Editing a nanobody against a DUF4325 domain protein

A loop tyrosine with a glutamate beside it is the most distinctive residue of this site, which also takes in several helical residues and the N-terminal strand. The target is a DUF4325 domain-containing protein from Moraxellaceae, possibly just one domain of it.

Target sequence: MSDMIINIATDFYPRPAGRFSSDGEYTGQTFRENFLKPKLKVLQSSVGSHLVIDFTGVTMAGSSFLEEAFGGLVRNDQFSKDFLKKVLIIKSPRRPIIKERIETYIEEA

Starting nanobody: QVQLQESGGGLVQPGGSLRLSCAASGFNFKFHYMSWVRQAPGEGREWVSYIRPDNGGTYYADSVKGRFTIARDNVKNTLYLLMDSLKSDDTAVYYCARLVAVVGDTAPLELIDVWGQGTQVTVSS

Predicted structure:
Amino acid sequence: MSDMIINIATDFYPRPAGRFSSDGEYTGQTFRENFLKPKLKVLQSSVGSHLVIDFTGVTMAGSSFLEEAFGGLVRNDQFSKDFLKKVLIIKSPRRPIIKERIETYIEEA
Amino acid sequence: QVQLQESGGGLVQPGGSLRLSCAASGFNFKFHYMSWVRQAPGEGREWVSYIRPDNGGTYYADSVKGRFTIARDNVKNTLYLLMDSLKSDDTAVYYCARLVAVVGDTAPLELIDVWGQGTQVTVSS
């Protein structure tokens, strides 16, 4: 199976913000539930495939958004940290701190 | 309850046109890849077209390229397939489908997680 790709700015929103779906439309919970979780469930039965999360064109990504979207995968959806580290590829070349923060949120969840 | 409900199929002469609609409910439609798949009598299912969540990217099987147009209305939660220049080979049941993911320009059938009931399109030969 080939890699799956999410282009956040075009597929979701260029300025995601907020933690829970009650906070607004383009929140961490909304992204996790509609984009991340369904794809990661498919990849649990695959070998060698990745989920690429491309932040190109994202102009703002707050800590609440990032922590809920990615930390919530461990906390709420019970994906293992080892699985997520193996499968997720974060592309954020203009803002490498986003990748670092996501990795920290997954590790500390 | 997640549901996809197609409509707009029917009998049409070769060279004619039809517009299929698919009403989506029970999920956040605008965040999902959507597709059309068809099945001719006695044959397997064939992917026809898919559209990205933001209504920006549309992709087609070679057999329909230039004749069919996929579109979506994210306010009305409706997927469309505009079929022009219909041929007898286009006779099939057409299914609206929700995709978990896509592979490049194509949509693997195994990545469909919700299917509609189908609508019959018949092009008289």
């Amino acid at each position: 199976m080939s890699d799956m790709i999410i282009n956040i700015a075009t597929d979701f929103y260029p300025r995601p913000a907020g933690r829970f779906s009650s906070d607004g439309e383009y929140t961490g919970q909304t992204f996790r539930e509609n984009f991340l979780k369904p794809k990661l469930k498919v990849l649990q039965s695959s070998v060698g495939s990745h989920l690429v999360i491309d932040f190109t064109g994202v102009t703002m990504a707050g800590s609440s958004f990032l922590e809920e979207a990615f930390g919530g995968l461990v906390r709420n959806d019970q994906f293992s940290k080892d699985f997520l580290k193996k499968v997720l590829i974060i592309k954020s070349p203009r803002r490498p701190i986003i990748k670092e923060r996501i990795e920290t949120y997954i590790e500390e969840a | 309850q997640v549901q996809l409900q197609e409509s707009g199929g029917g009998l049409v002469q070769p060279g004619g046109s039809l517009r299929l609609s698919c009403a989506a409910s029970g999920f956040n439609f605008k965040f999902h890849y959507m597709s059309w798949v068809r099945q001719a009598p006695g044959e397997g299912r064939e992917w026809v077209s898919y559209i990205r969540p933001d209504n920006g990217g549309t992709y087609y099987a070679d057999s329909v390229k230039g004749r069919f147009t996929i579109a979506r209305d994210n306010v009305k939660n409706t997927l469309y397939l505009l079929m022009d220049s219909l041929k007898s080979d286009d006779t099939a049941v057409y299914y609206c489908a929700r995709l978990v993911a896509v592979v490049g320009d194509t949509a693997p059938l195994e990545l469909i997680d919700v299917w509609g009931q189908g609508t019959q399109v018949t092009v008289s030969s």

All structures here are models, and every effect on binding is predicted from them, not measured. Numbering runs sequentially along each chain and follows no antibody scheme.

At the start, the nanobody's CDR1 lies against that tyrosine, target Y26, and its surroundings. CDR2 meets target T10 and D11, while CDR3 reaches target M1, M4, P38 and K39. Each step makes one edit to the working design, meaning the best so far, and is judged against it.

Step 1. H32I replaces a CDR1 histidine that hydrogen-bonds to target N34. The edit is predicted to be strongly deleterious. No reliable pose emerges, plausibly because isoleucine has no polar group to offer the asparagine's amide.

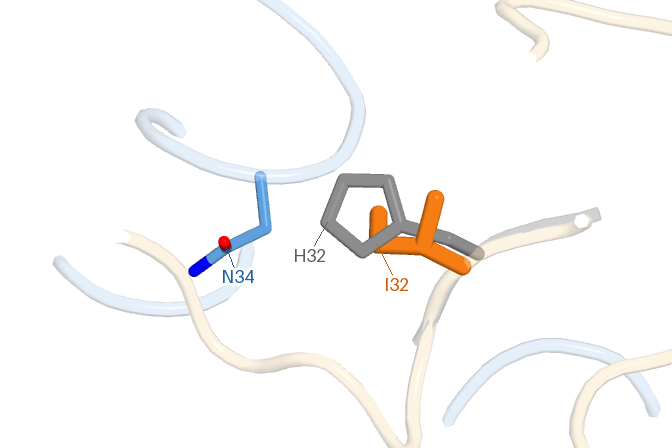
H32I beside target N34, with the old side chain gray, the new one orange and target residues blue. Here and below, any dashes link polar atoms that lie close in one sampled model; the text counts only contacts that most of the models share.

Step 2. V100E changes a CDR3 valine that rests against target P38 and K39 and has a backbone hydrogen bond with K39. It comes out far behind in the prediction. The nanobody cannot be placed with confidence. Despite the nearby lysine, burying a charge in a nonpolar contact probably costs too much.

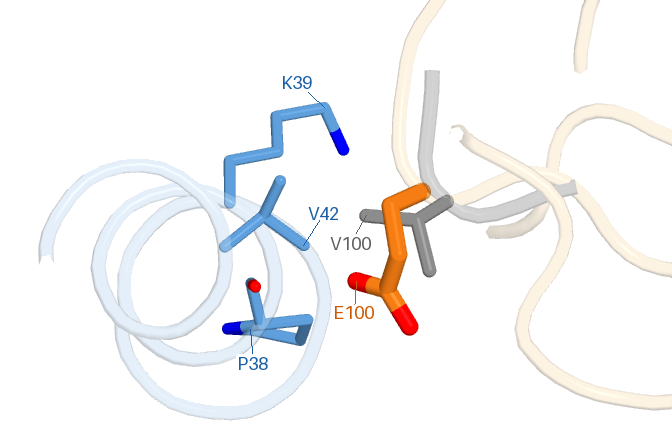
V100E with target P38, K39 and V42.

Step 3. F31L alters the CDR1 phenylalanine nestled among target F12, Y26, T30, N34 and F35. The modelled interface deteriorates sharply, leaving the pose uncertain. Leucine is still hydrophobic, but it likely cannot fill this partly aromatic pocket as a flat ring does.

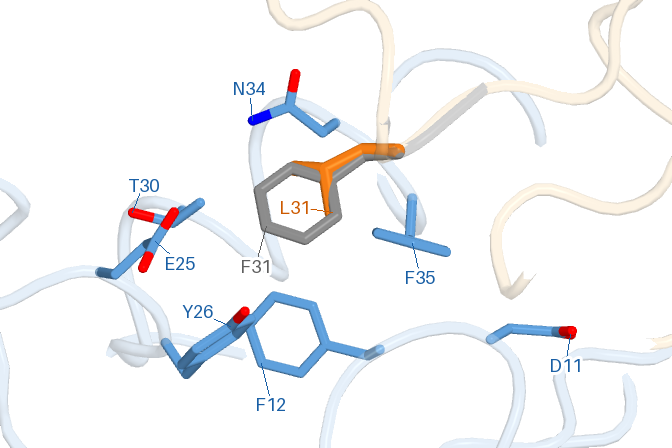
F31L laid onto the earlier pose, among target residues including F12, Y26 and F35.

Step 4. A101L enlarges a CDR3 alanine that touches target M4. The variant is far inferior by the score and has no dependable pose. A methyl group may be all that fits beside the target's strand.

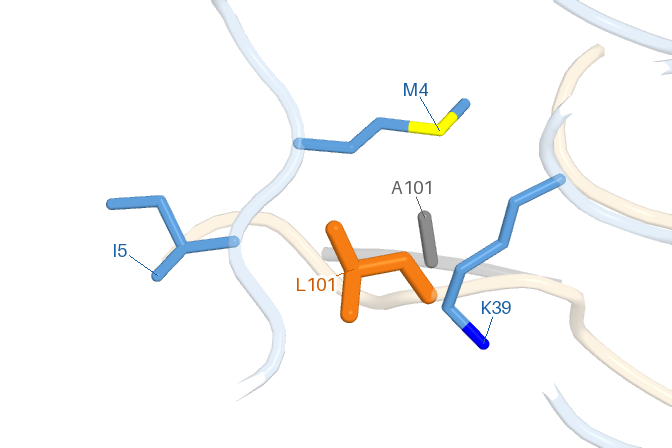
A101L with target M4, I5 and K39.

Step 5. R52Q swaps out the CDR2 arginine that forms a salt bridge with target D11. This is predicted to be deleterious. The model settles on no clear arrangement, presumably because glutamine, though polar, has neither the charge nor the reach of arginine.

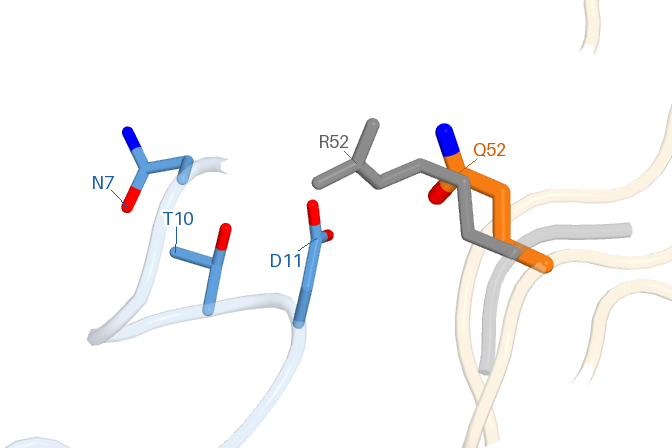
R52Q near target N7, T10 and D11.

Step 6. F31W puts a larger ring where the binder's phenylalanine meets target F12, Y26, T30, N34 and F35. The prediction puts it far behind, without a trustworthy pose. Aromatic character alone seems insufficient, and the pocket probably selects for size and shape too.

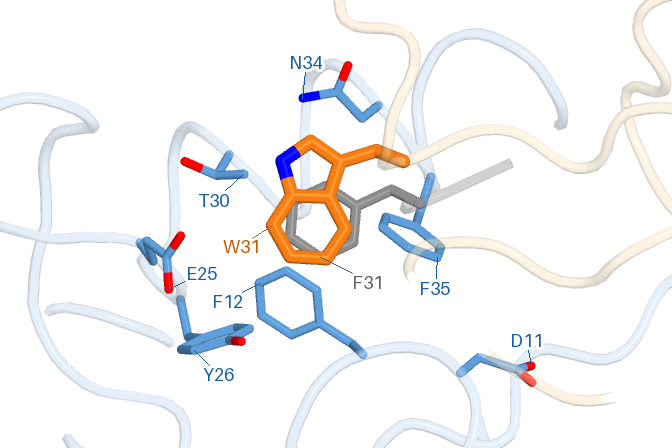
F31W among target residues including F12, Y26 and F35.

Step 7. R52V places a short, branched side chain at the CDR2 position that pairs with target D11. The modelled interface deteriorates badly. No new contacts can be assigned with confidence, and the likely cause is that the aspartate loses its positive partner.

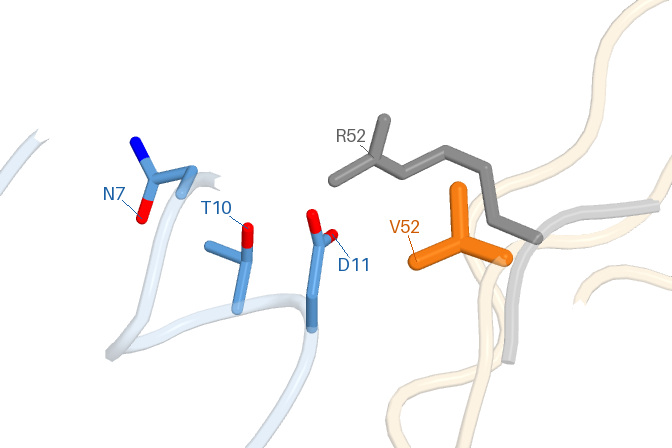
R52V near target N7, T10 and D11.

Step 8. K30N shortens a CDR1 lysine that lies along target E25, forms a salt bridge with it and hydrogen-bonds to target Y26. By the score, the result is greatly inferior. Its pose is unresolved, and a short, neutral asparagine probably cannot replace that charge pair.

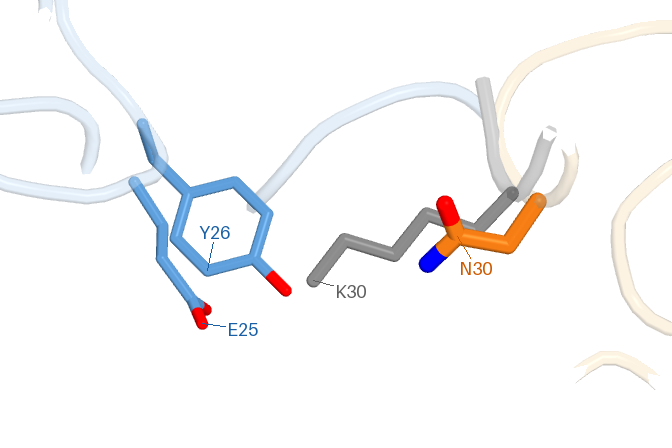
K30N beside target E25 and Y26.

Step 9. F31R brings a charge to the CDR1 position surrounded by target F12, Y26, T30, N34 and F35. It is predicted to be highly deleterious, and no convincing complex forms. Arginine would likely have to shed water to enter a pocket better suited to phenylalanine.

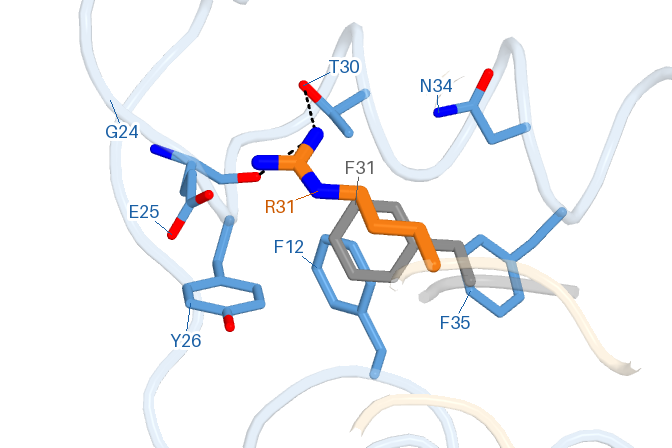
F31R among target residues including F12, E25, Y26 and F35.

Step 10. R52N substitutes a small amide for the binder's arginine opposite target D11. It comes out well behind in the prediction, with no reliable placement. Glutamine, valine and asparagine all remove the positive charge, which points to the salt bridge as the shared loss.

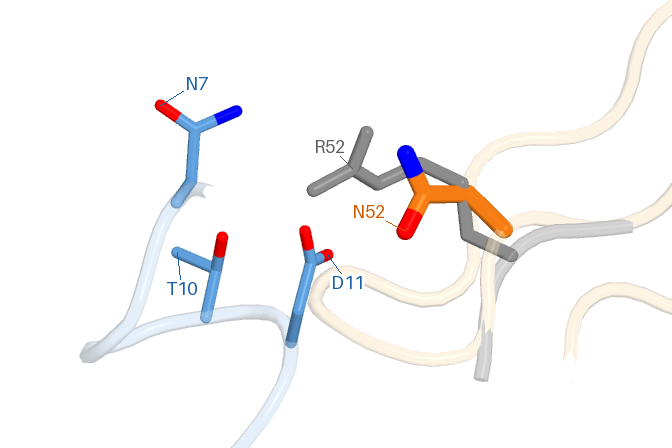
R52N laid onto the earlier pose, near target N7, T10 and D11.

Step 11. L111F changes a CDR3 leucine that contacts target M1. The modelled interface improves, and the edit joins the working design. Phenylalanine reaches target M1, S2 and M4, so its broader face probably covers the N-terminus better. Elsewhere, binder N28 and H32 gain packing against target N34, as does binder V100 against target M4. Binder K30 loses its packing with target E25 and its hydrogen bond to Y26.

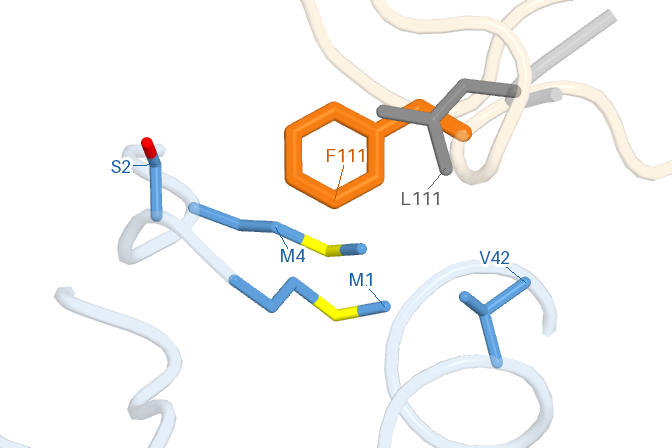
L111F with target M1, S2, M4 and V42.

Step 12. D113W replaces a CDR3 aspartate that only grazes target P38 and V42. The variant is far inferior by the score and cannot be positioned reliably. Those faint original contacts do not explain so large an effect.

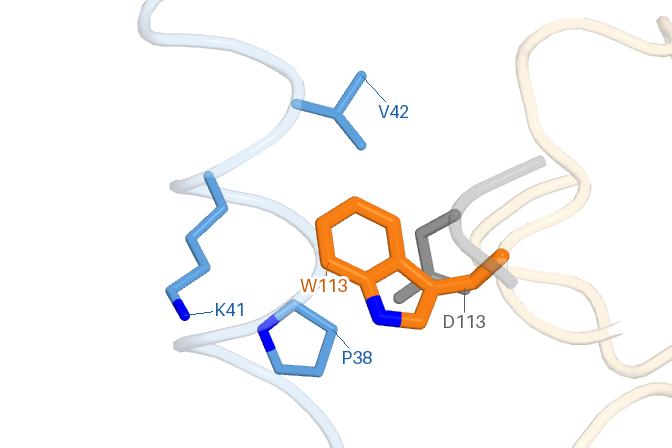
D113W near target P38, K41 and V42.

Step 13. A101I adds branched bulk to the CDR3 alanine against target M4. The predicted effect is strongly deleterious, with the pose left in doubt. Together with the leucine result, this suggests there is little spare room here.

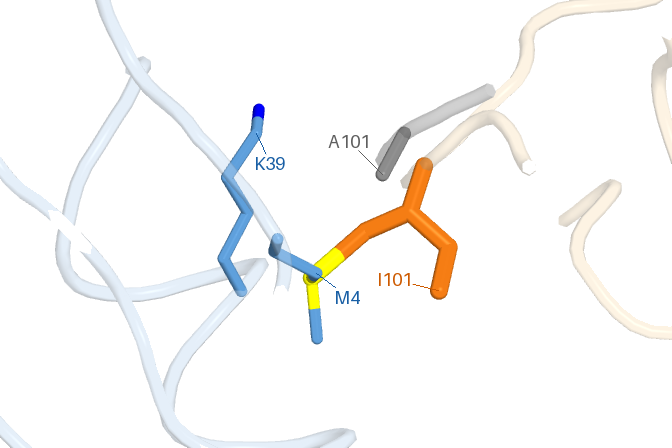
A101I with target M4 and K39.

Step 14. D113Q puts a neutral amide in place of the binder's aspartate at the fringe of target P38 and V42. The modelled interface deteriorates severely, and no firm pose remains. Since two very different replacements fare alike, the aspartate may support the shape of CDR3 or supply a useful charge.

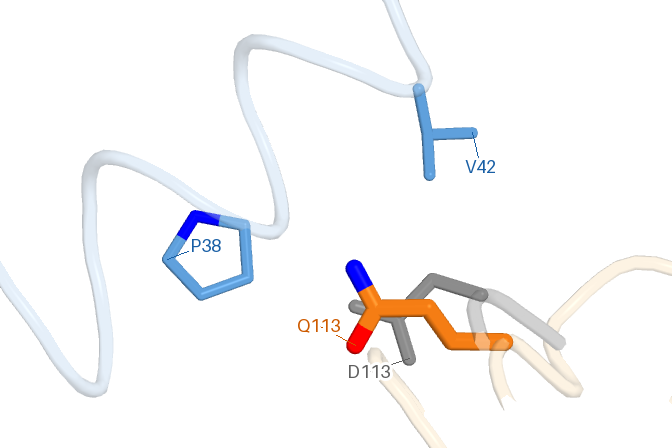
D113Q near target P38 and V42.

Step 15. D54G removes the side chain of a CDR2 aspartate that by now only brushes target T10. It comes out far ahead in the prediction and is carried forward with L111F. The glycine sits in light contact with target T10 and D11, but the pose shifts. Binder R52 gains a hydrogen bond to the backbone of target I5, binder Y33 meets target K39, and binder K30 lies along target E25 again. Binder N28 and H32 give up their contacts with target N34. Removing a negative charge near target D11 may relieve repulsion, and glycine may also let the loop turn more easily.

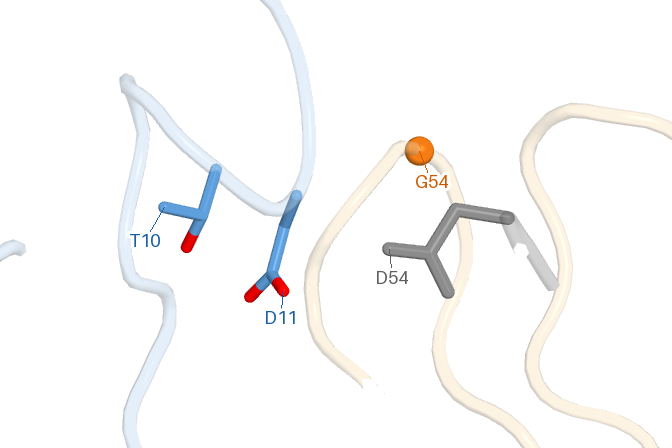
D54G beside target T10 and D11.

Step 16. G56Q adds a side chain to a CDR2 glycine that skims target T10 and D11. The result is inferior by the score. Glutamine finds no lasting partner, and binder A101 loses contact with target K39. The turn possibly needs a backbone shape that glycine adopts more readily.

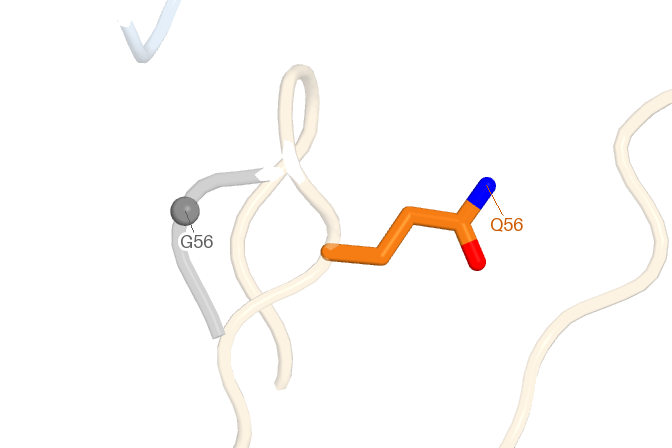
G56Q, with the old binder laid onto the new pose.

Step 17. N55G trims a CDR2 asparagine whose backbone hydrogen-bonds to that of target T10. This is predicted to be very deleterious. The glycine makes no consistent target contact, while binder V100 and A101 lose their packing against target V42 and K39 respectively. The asparagine side chain may hold the turn in the shape that the backbone bond requires.

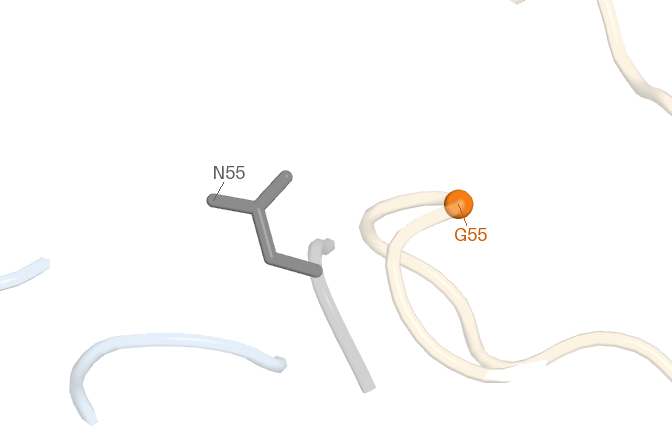
N55G, with the old binder laid onto the new pose.

Step 18. V100W enlarges the CDR3 valine that now touches target P38, K39 and V42 and retains its backbone hydrogen bond with K39. The modelled interface deteriorates greatly. Tryptophan contacts target M4 and V42, giving up P38 and K39. Binder A101 also loses target K39, and binder F111 loses target M4. The bulky ring probably pushes CDR3 out of position.

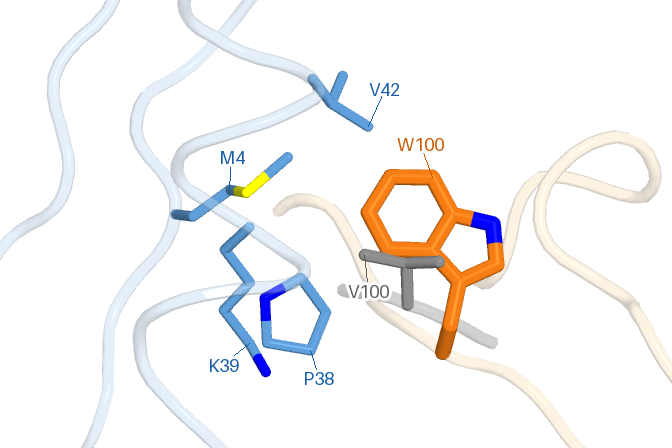
V100W with target M4, P38, K39 and V42.

Step 19. V103T exchanges a methyl for a hydroxyl on a CDR3 residue resting against target S2. The edit is predicted to be beneficial and is kept. Threonine preserves that contact, while binder V102 gains a backbone-to-backbone hydrogen bond with target I5 and binder Y33 gains packing against target D11. A polar side chain of similar shape may suit the serine's surroundings and help CDR3 align with the target's strand.

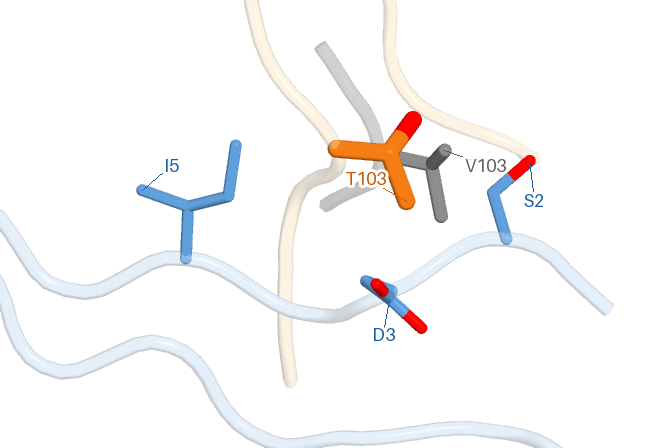
V103T with target S2, D3 and I5.

The best design overall combines L111F, D54G and V103T. It comes out far ahead of the start in the prediction, with a confidently modelled interface.

Final nanobody: QVQLQESGGGLVQPGGSLRLSCAASGFNFKFHYMSWVRQAPGEGREWVSYIRPGNGGTYYADSVKGRFTIARDNVKNTLYLLMDSLKSDDTAVYYCARLVAVTGDTAPLEFIDVWGQGTQVTVSS

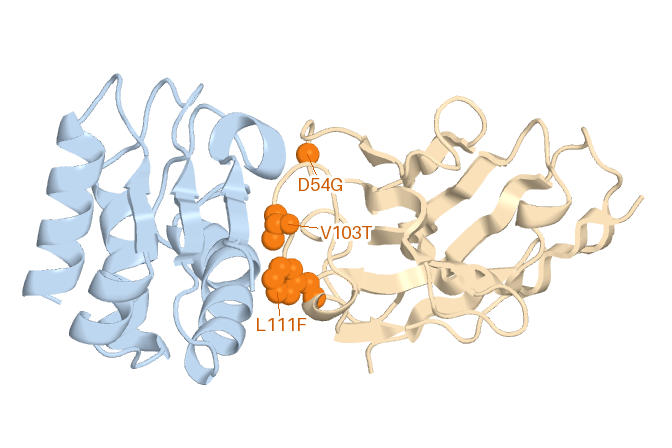
The final complex, with the target pale blue, the binder pale orange and the side chains that differ from the start as orange spheres.

For this target, the predictions favor a phenylalanine at binder position 31, seated among target F12, Y26 and F35, together with long, positive side chains at 30 and 52 to pair with target E25 and D11. Histidine is preferred to isoleucine at binder position 32 in the starting pose, although its bond to target N34 later disappears. In the CDR2 turn, they favor glycine at 54 and 56 with asparagine between them, an arrangement in which 55 and 56 both make backbone hydrogen bonds to target T10.

In CDR3, the models prefer a compact valine at 100 against target P38 and K39, and an alanine at 101 against target M4 and K39. They also favor threonine at 103 beside target S2, and an aromatic ring at 111 over target M1 and M4. The predictions argue against adding bulk at 100 or 101, placing a charge at 31 or 100, resizing the side chain at 31, neutralizing either salt bridge, or assuming that binder D113 is free to change because it makes so little contact.